Designing a nanobody against a bacterial system killer suppression protein

Here is our target, the system killer suppression protein: MDINFATQKLTKIFNSEKLLRKEYGSENVRIIIRRMMVLRAAPTLEDVSHRPPERRHELKRARKGKFTVDLKQPYRLIFKPNHKPLPKKDDGGIDIKRVTAITILGVEDYH

And here is the starting nanobody: QVQLVESGGGLVQAGDSLRLSCAASGRISSIYAMAWFRQAPGKEREFVAAILKSEDFTYYADSVRGRFTISKDNAKNTVNLRMNSLKSEDTAIYYCAAFNPFGNSYRSPKDSYTYWGQGTQVTVSS

The two are predicted to dock like this:
């Protein structure tokens, strides 16, 4: 998929293995590199597995429309579709089969 | 620029094995990952497998997991796809791709670092 970043700070961090390691630690940086490879190689969001190790899923409630993949517990990589208009199914949900571009929002700690 | 050349395609029978190779040349220092994709007639291009250059990490589509093995030879700047237990549904043009997982596309959409080969035909007869 096509990938960009929500902020210039994230863009700088994610374009440098050294900055990734400084920001998130060595174990998370390895997992971030693997997740970024999967996200780049996957043609659509549907092609990113909802099973381990990725565990791709949509967030709920106020954060609906955002998605995560797992990092080292309890951290997750959070992102959203980058389409205007958003590809939607008949029920109004996001059609992940037609999501071909995403924006990385950051790394978050979920308990 | 990076040039990718696939080889090893052909006509085989169901249950046979085949080995594809992809040779990379040009500015190969700018690529961090390599992948195989395939496209059957009348279908969209689908992901098959990917490998990182800098570590031992591979990722497979569910349809090929356990049957296909991606490997690399960094000294020769090649990746290989060993395809075992081939099925008629594996019939496709197989494309090699090279890309940077760090997201250099932040500069502009025009700065995509995904490079594609011309493809090699794999045909599996039943």
């Amino acid at each position: 998929m096509d990938i960009n970043f929500a902020t210039q700070k994230l863009t700088k961090i994610f374009n440098s293995e050294k900055l990734l390691r400084k920001e998130y630690g060595s174990e998370n940086v390895r997992i971030i590199i693997r997740r970024m490879m999967v996200l780049r190689a996957a043609p659509t969001l549907e092609d990113v597995s909802h099973r381990p190790p990725e565990r791709r899923h949509e967030l709920k409630r106020a954060r609906k429309g955002k998605f995560t993949v797992d990092l080292k517990q309890p951290y997750r990589l959070i992102f959203k579709p980058n389409h205007k208009p958003l590809p939607k199914k008949d029920d109004g949900g996001i059609d992940i089969k037609r999501v071909t571009a995403i924006t990385i929002l950051g790394v978050e700690d979920y308990h | 620029q990076v040039q990718l050349v696939e080889s090893g395609g052909g006509l085989v029978q169901a249950g046979d094995s085949l080995r594809l190779s992809c040779a990379a040349s040009g500015r190969i220092s700018s690529i961090y990952a390599m992948a195989w994709f395939r496209q059957a007639p009348g279908k969209e291009r689908e992901f098959v497998a990917a490998i990182l250059k800098s570590e031992d990490f591979t990722y497979y589509a569910d349809s090929v997991r356990g049957r296909f093995t991606i490997s690399k030879d960094n000294a020769k700047n090649t990746v290989n796809l060993r395809m075992n237990s081939l099925k008629s549904e594996d019939t496709a043009i197989y494309y090699c791709a090279a890309f940077n997982p760090f997201g250099n596309s932040y500069r502009s959409p025009k700065d995509s670092y995904t490079y594609w080969g011309q493809g090699t035909q794999v045909t599996v007869s039943s």

The site is largely helical. It includes the target's stretch from Arg30 to Ala41, where hydrophobic side chains sit among arginines, along with nearby Phe14 and Asn15 and a strand at the N-terminus. We number each chain sequentially, without an antibody numbering scheme. Every structure and binding effect we will see is computed, and none is measured. All swaps are in the nanobody, and each variant is compared with the reference, the best design up to that point.

Variant 1. We begin with F57L and Y59E in CDR2 and F99V in CDR3. Phe57 rests on the target's Arg34 and Met37, Tyr59 on its Val38 and Glu54, and Phe99 on its Met37, Arg40 and Ala41. The predicted call is that binding weakens. The nanobody shifts, Leu57 and Glu59 turn to the target's Arg30, and Glu55 loses its salt bridge to Arg34. Removing these rings together probably costs more packing than the new Glu59 salt bridge repays.

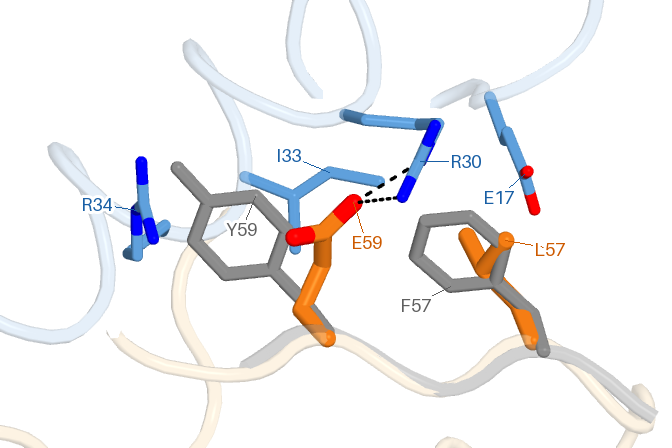
Y59E and F57L near the target's Arg30, Ile33 and Arg34, with the old binder laid onto the new pose, old side chains gray, new ones orange and target residues blue. Throughout, dashed lines are the polar contacts of just the one model drawn; the text goes by what most predictions agree on, which may be fewer bonds.

Variant 2. Next come F99Y, P101L and G103S, all in CDR3. Phe99 covers the target's Met37, Arg40 and Ala41, Pro101 touches its Met36, and the Gly103 backbone hydrogen-bonds to its Asn15. In this variant, predicted binding is about as strong as in the reference. Tyr99 retains Arg40, Leu101 only grazes Phe14 and Asn15, and Ser103 keeps the hydrogen bond. The loop seems to tolerate these swaps, but we do not carry them forward.

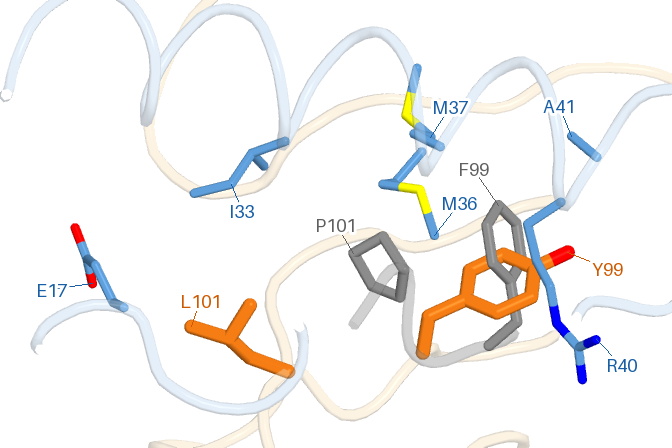
F99Y and P101L beside the target's Met36, Met37, Arg40 and Ala41.

Variant 3. Now take E55W, Y59N and G103L. Glu55, in CDR2, pairs with the target's Arg34, Tyr59 lies against its Val38 and Glu54, and Gly103 bonds to its Asn15. Predicted affinity after these swaps is greatly reduced. The model cannot place the nanobody reliably, so we have no new contacts to read. The lost charge, the lost ring and added bulk in the loop are all possible causes.

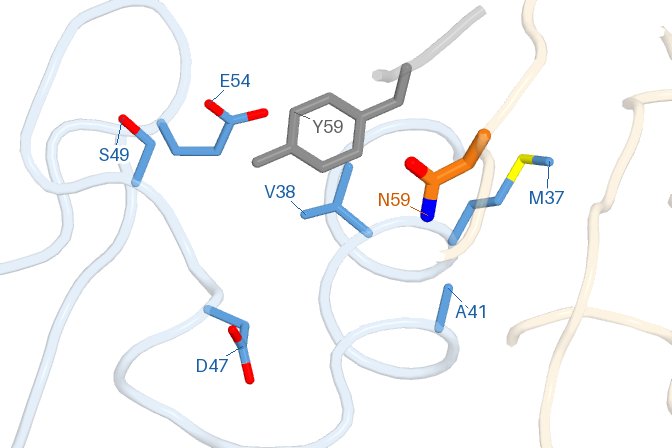
Y59N with the target's Val38, Ala41, Asp47 and Glu54.

Variant 4. Consider Y59F with F102R. Tyr59 contacts the target's Val38 and Glu54, while Phe102, in CDR3, sits against its Glu17, Leu20 and Ile33. Here the swaps sharply lower predicted binding, and no trustworthy pose emerges. Putting a charge beside leucine and isoleucine is plausibly costly, though the missing tyrosine hydroxyl may matter too.

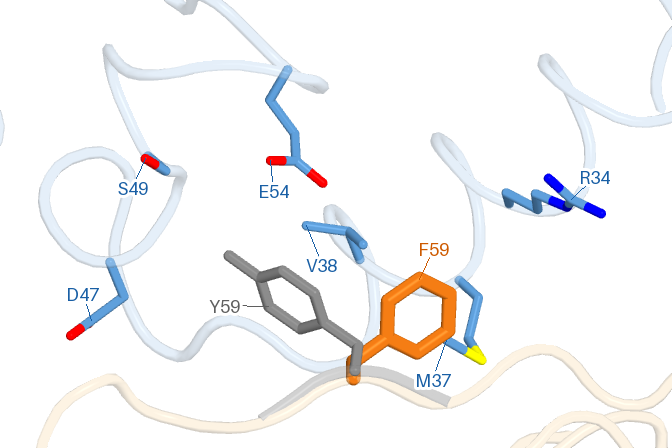
Y59F, laid onto the earlier design's pose, near the target's Val38, Asp47 and Glu54.

Variant 5. We turn to L52W, E55D and S105W. Leu52, in CDR2, nestles against the target's Ile33 and Met37, Glu55 pairs with its Arg34, and Ser105, in CDR3, has no steady partner. With these in place, modelled binding is weaker than for the reference. Trp105 reaches broadly across the target, including Phe5, Phe14 and Met36, and Trp52 adds Arg34. But the pose moves, Asp55 switches to Arg30, and the nanobody's Ala50 and Phe57 leave Met37. The bulky rings apparently gain contact at the expense of the existing fit.

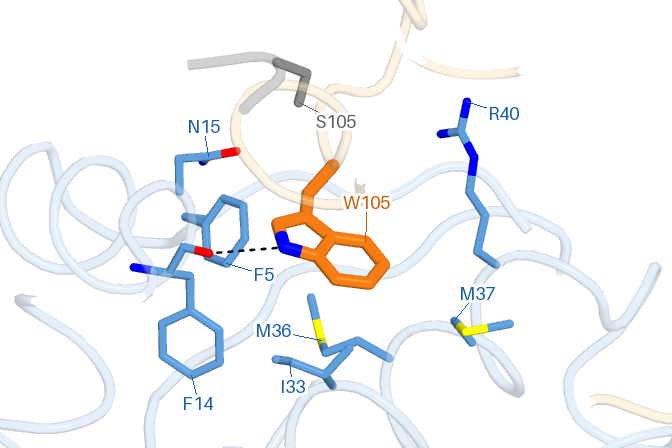
S105W among the target's Phe5, Phe14, Asn15 and Met36, with the old binder laid onto the new pose.

Variant 6. The swaps are L52K, F57S and Y106F. Leu52 and Phe57 share the target's Met37 and touch its Ile33 and Arg34 respectively, while Tyr106, in CDR3, lies on its Thr11. The computed effect on target engagement is a large drop, with no dependable pose. We can suspect CDR2, where a lysine and a small polar residue replace the hydrophobic cover of an arginine-rich helix.

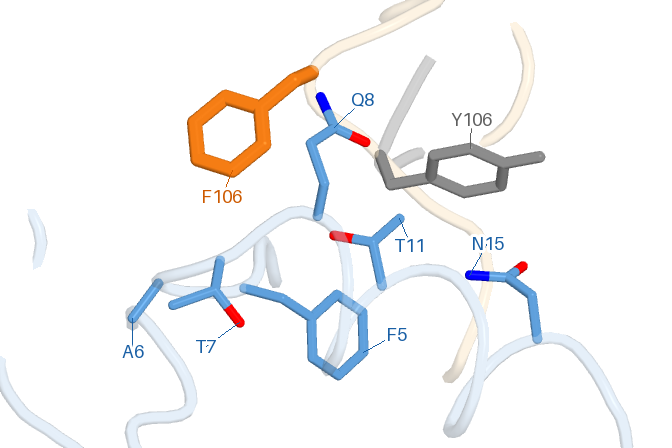
Y106F, laid onto the earlier design's pose, near the target's Gln8, Thr11 and Asn15.

Variant 7. Now we look at Y32F in CDR1 and P101V in CDR3. Tyr32 makes no lasting contact, and Pro101 touches the target's Met36. The predicted call is much stronger binding, and this becomes the reference. In a shifted pose, Phe32 joins the packing around the target's Met37, and Val101 rests on its Asn15 and makes a backbone hydrogen bond to its Arg40. Phe102 also gains Phe14 and a hydrogen bond to Asn15. Losing the hydroxyl may suit the methionine surface, and losing proline may let the loop resettle, but we cannot divide the credit.

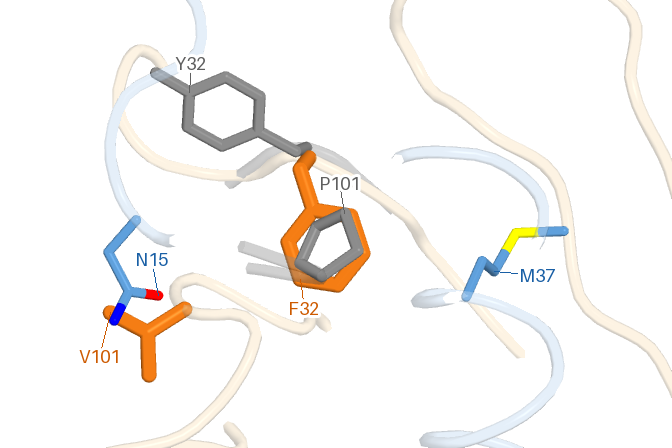
P101V and Y32F with the target's Asn15 and Met37, the old binder laid onto the new pose.

Variant 8. Next are Y59Q and, in CDR3, T114S. Tyr59 now lies across the target's Val38, Ala41 and Ala42 and hydrogen-bonds to its Asp47 backbone, while Thr114 bonds to its Arg40. In this variant, predicted binding is weaker than in the reference. Ser114 keeps its bond, but Gln59 reaches only Met37 and Val38, and Val101 loses its bond to Arg40. Tyrosine's combination of ring and hydroxyl is the likelier loss.

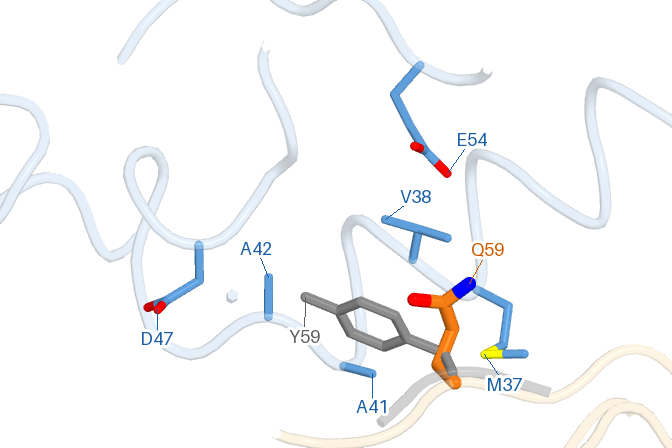
Y59Q beside the target's Met37, Val38, Ala41 and Asp47.

Variant 9. Take L52F with S105L. Leu52 contacts the target's Ile33, Arg34 and Met37, and Ser105 brushes its Asn4 and Thr11. Predicted affinity after these swaps is much reduced. Phe52 loses Arg34, and Leu105 remains peripheral. As the pose shifts, the Glu55 salt bridge breaks and the framework's Phe47 leaves the target's Ala41 and Pro43. A ring at 52 may be too large for this seat.

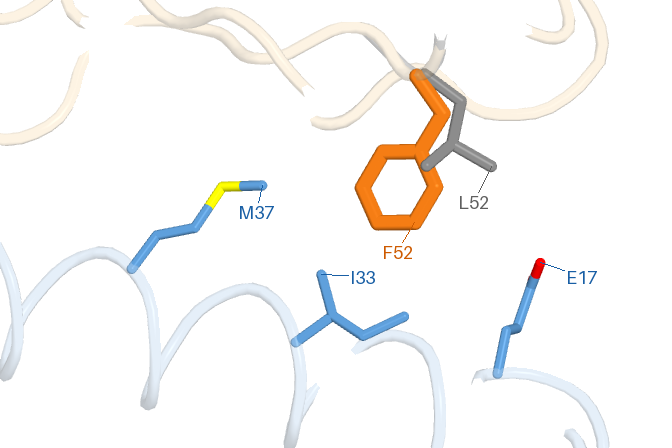
L52F near the target's Glu17, Ile33 and Met37, with the old binder laid onto the new pose.

Variant 10. Now come L52I and R107P. Leu52 sits on the target's Ile33, Arg34 and Met37, while Arg107, in CDR3, has no regular contact. Here the pair lowers predicted binding. Ile52 keeps the same partners and Pro107 skims the target's Asn4, yet Phe47 loses Pro43 and Phe99 loses Ala41. The contacts do not tell us whether altered branching or a stiffer loop is responsible.

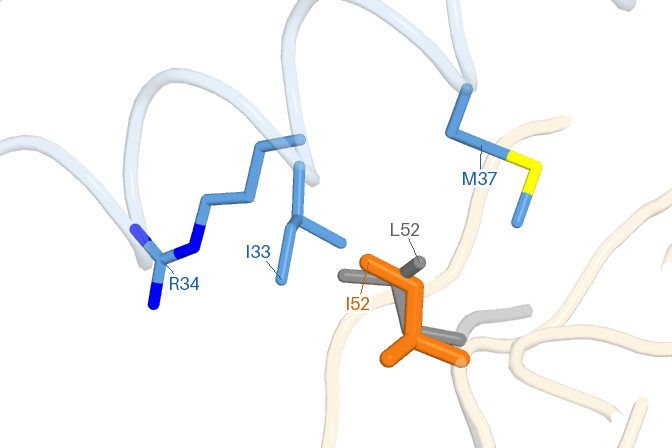
L52I against the target's Ile33, Arg34 and Met37.

Variant 11. We move to V101Y, S105F and Y113D, all in CDR3. Val101 touches the target's Asn15, the backbones of Val101 and Tyr113 bond to its Arg40, and Ser105 brushes its Asn4 and Thr11. With these in place, modelled binding is about the same, and the reference stays. Both new rings make only glancing contact, and Asp113 keeps the backbone bond. New salt bridges, from Glu55 to the target's Arg30 and Asp62 to its Arg51, may offset the bonds lost at Val101 and Asn104.

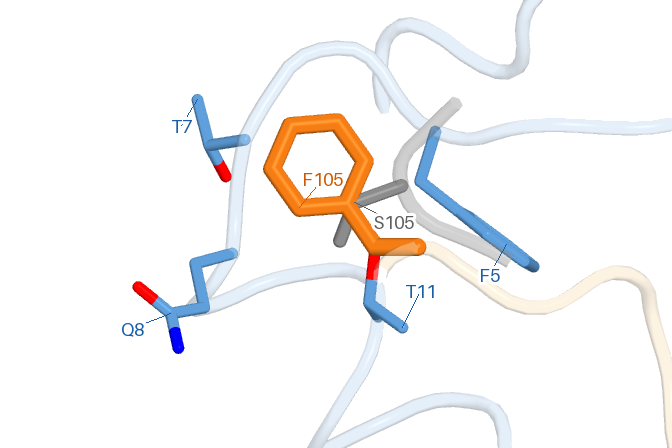
S105F near the target's Phe5, Thr7, Gln8 and Thr11.

Variant 12. Consider E55T and Y106N. Glu55 both leans on and pairs with the target's Arg34, whereas Tyr106 only grazes its Gln8. The computed effect on engagement is a decline. Thr55 makes no steady contact, Leu52 also loses Arg34, and Asn106 stays at the fringe. The missing salt bridge is the most natural explanation.

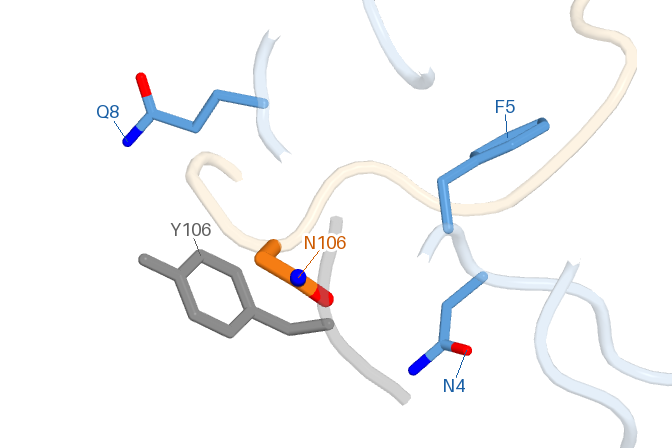
Y106N near the target's Asn4, Phe5 and Gln8.

Variant 13. We look at I28T in CDR1, with F102M and R107K. Ile28 and Arg107 have no steady partners, while Phe102 fits against the target's Phe14, Ile33 and Met36 and bonds through its backbone to Asn15. The predicted call is stronger binding, so all three swaps enter the reference. Met102 keeps that bond and settles among Leu20, Ile33 and Met36. Its flexible chain may fit this hydrophobic patch better. Thr28 and Lys107 still make no steady contact, though indirect effects remain possible.

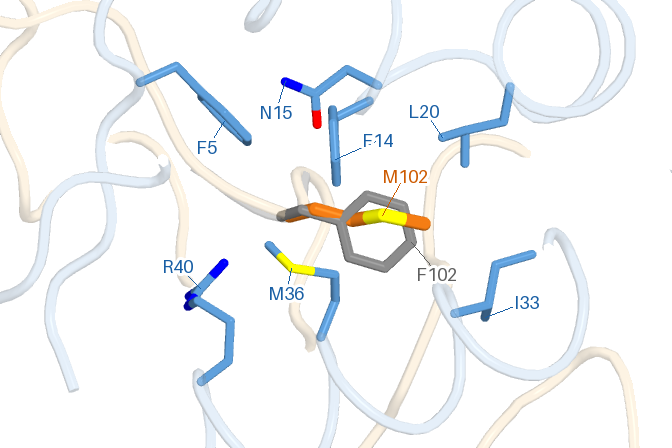
F102M among the target's Phe14, Asn15, Leu20, Ile33 and Met36.

Variant 14. Next are F32L, E55R and G103A. Phe32 touches the target's Met37, Glu55 pairs with its Arg34, and Gly103 bonds to its Asn15. In this variant, predicted binding is far weaker than in the reference. Leu32 loses contact, Arg55 puts a positive charge beside Arg34, and Ala103 loses the hydrogen bond. The nanobody's Asn104 also gives up its backbone pairing with the target's Ile3 and Phe5. Repulsion probably contributes, and since serine was tolerated at 103, we cannot say glycine is essential.

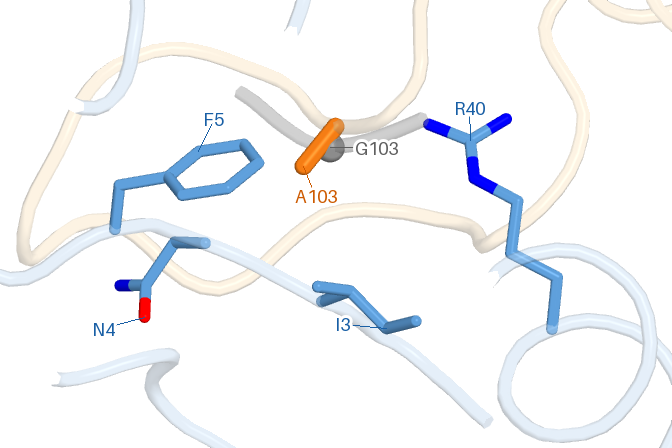
G103A beside the target's Ile3, Asn4, Phe5 and Arg40.

Variant 15. Take Y106F and D111E in CDR3. Tyr106 lightly touches the target's Asn4 and Phe5, and Asp111 has no steady contact. Predicted affinity after these swaps is essentially unchanged, so we keep the reference. Phe106 settles on the target's Gln8, Glu111 stays free, and Asn104 loses its bond to Phe5. The hydroxyl at 106 seems dispensable, which supports suspecting CDR2 in variant 6.

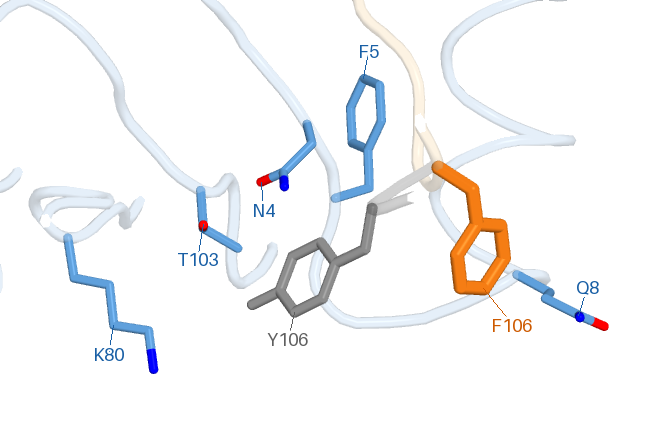
Y106F near the target's Asn4, Phe5 and Gln8.

Variant 16. Now we have A50Y and F57M in CDR2. Ala50 touches the target's Met37, and Phe57 spans its Arg34, Met37 and Val38. Here the swaps lower predicted binding. Tyr50 contacts Ile33, Arg34 and Met37 and bonds to the Arg30 backbone, but the pose shifts. Met57 moves to Glu17 and Arg30, and the nanobody's Phe32 and Ala33 leave Met37. The tyrosine probably crowds a space that alanine leaves open.

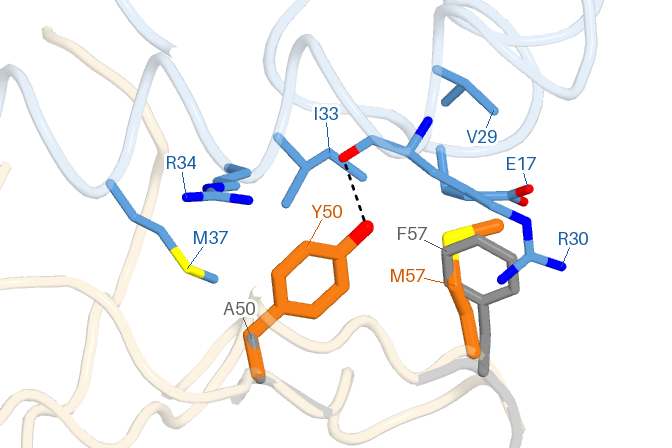
F57M and A50Y near the target's Arg30, Ile33, Arg34 and Met37, with the old binder laid onto the new pose.

Variant 17. We turn to L52R and F57S. Both old residues cover the target's Arg34 and Met37, with Leu52 also on its Ile33 and Phe57 on its Val38. With these in place, modelled binding is far weaker than for the reference. Arg52 finds a salt bridge to the target's Glu17, which Ser57 merely brushes, and the displaced nanobody loses its CDR1 packing on Met37. That ion pair seems a poor substitute for the hydrophobic fit.

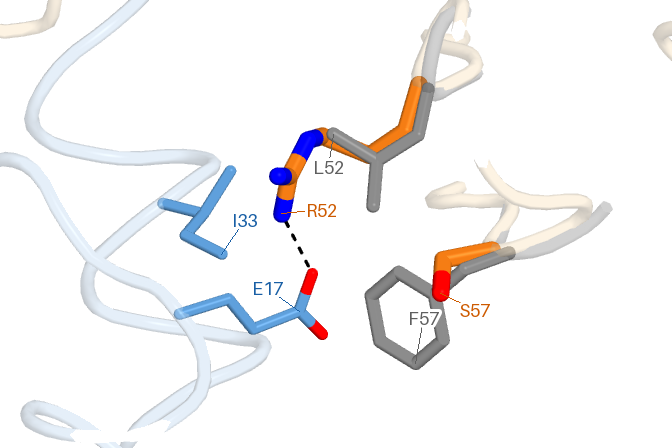
L52R and F57S near the target's Glu17 and Ile33, with the old binder laid onto the new pose.

The best design overall is variant 13, carrying I28T, Y32F, P101V, F102M and R107K. It is predicted to bind far better than the start, and its interface is modelled with confidence: QVQLVESGGGLVQAGDSLRLSCAASGRTSSIFAMAWFRQAPGKEREFVAAILKSEDFTYYADSVRGRFTISKDNAKNTVNLRMNSLKSEDTAIYYCAAFNVMGNSYKSPKDSYTYWGQGTQVTVSS

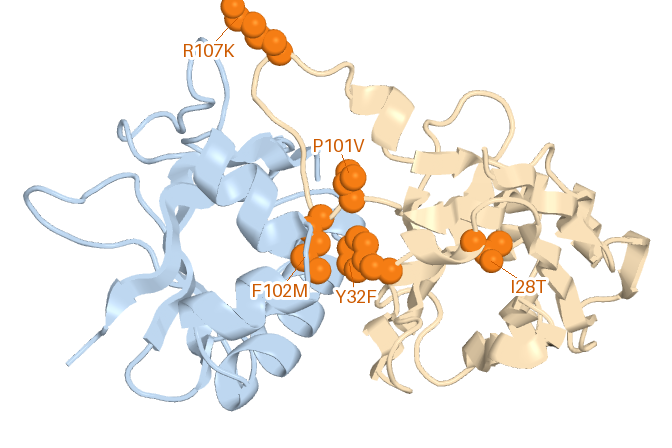
The whole final complex, target pale blue and nanobody pale orange, with side chains that differ from the start as orange spheres.

So what does this target want? The predictions favor a close hydrophobic fit around its Met37, supplied by the nanobody's Phe32, small Ala33 and Ala50, Leu52 and Phe57. Along that helix, they favor glutamate at 55 opposite Arg34, tyrosine at 59 to cover Val38 and Ala41 and reach the Asp47 backbone, and aromatic rings at 47 and 99 against Ala41.

In CDR3, they favor methionine at 102 against the target's Leu20, Ile33 and Met36, and a loop that keeps its backbone hydrogen bonds, from Val101 to Arg40, from Met102 and Gly103 to Asn15, and from Asn104 to the N-terminal strand. Thr114 adds a bond to Arg40, while positions 106, 111 and 113 look more forgiving.

Because swaps always came in groups, each preference is an inference. Still, the predictions argue against bulky rings at 50 or 52, positive charge at 52, 55 or 102, and giving up the rings at 57 and 59. New contacts seldom seem to pay when they disturb the packing around the target's Met37.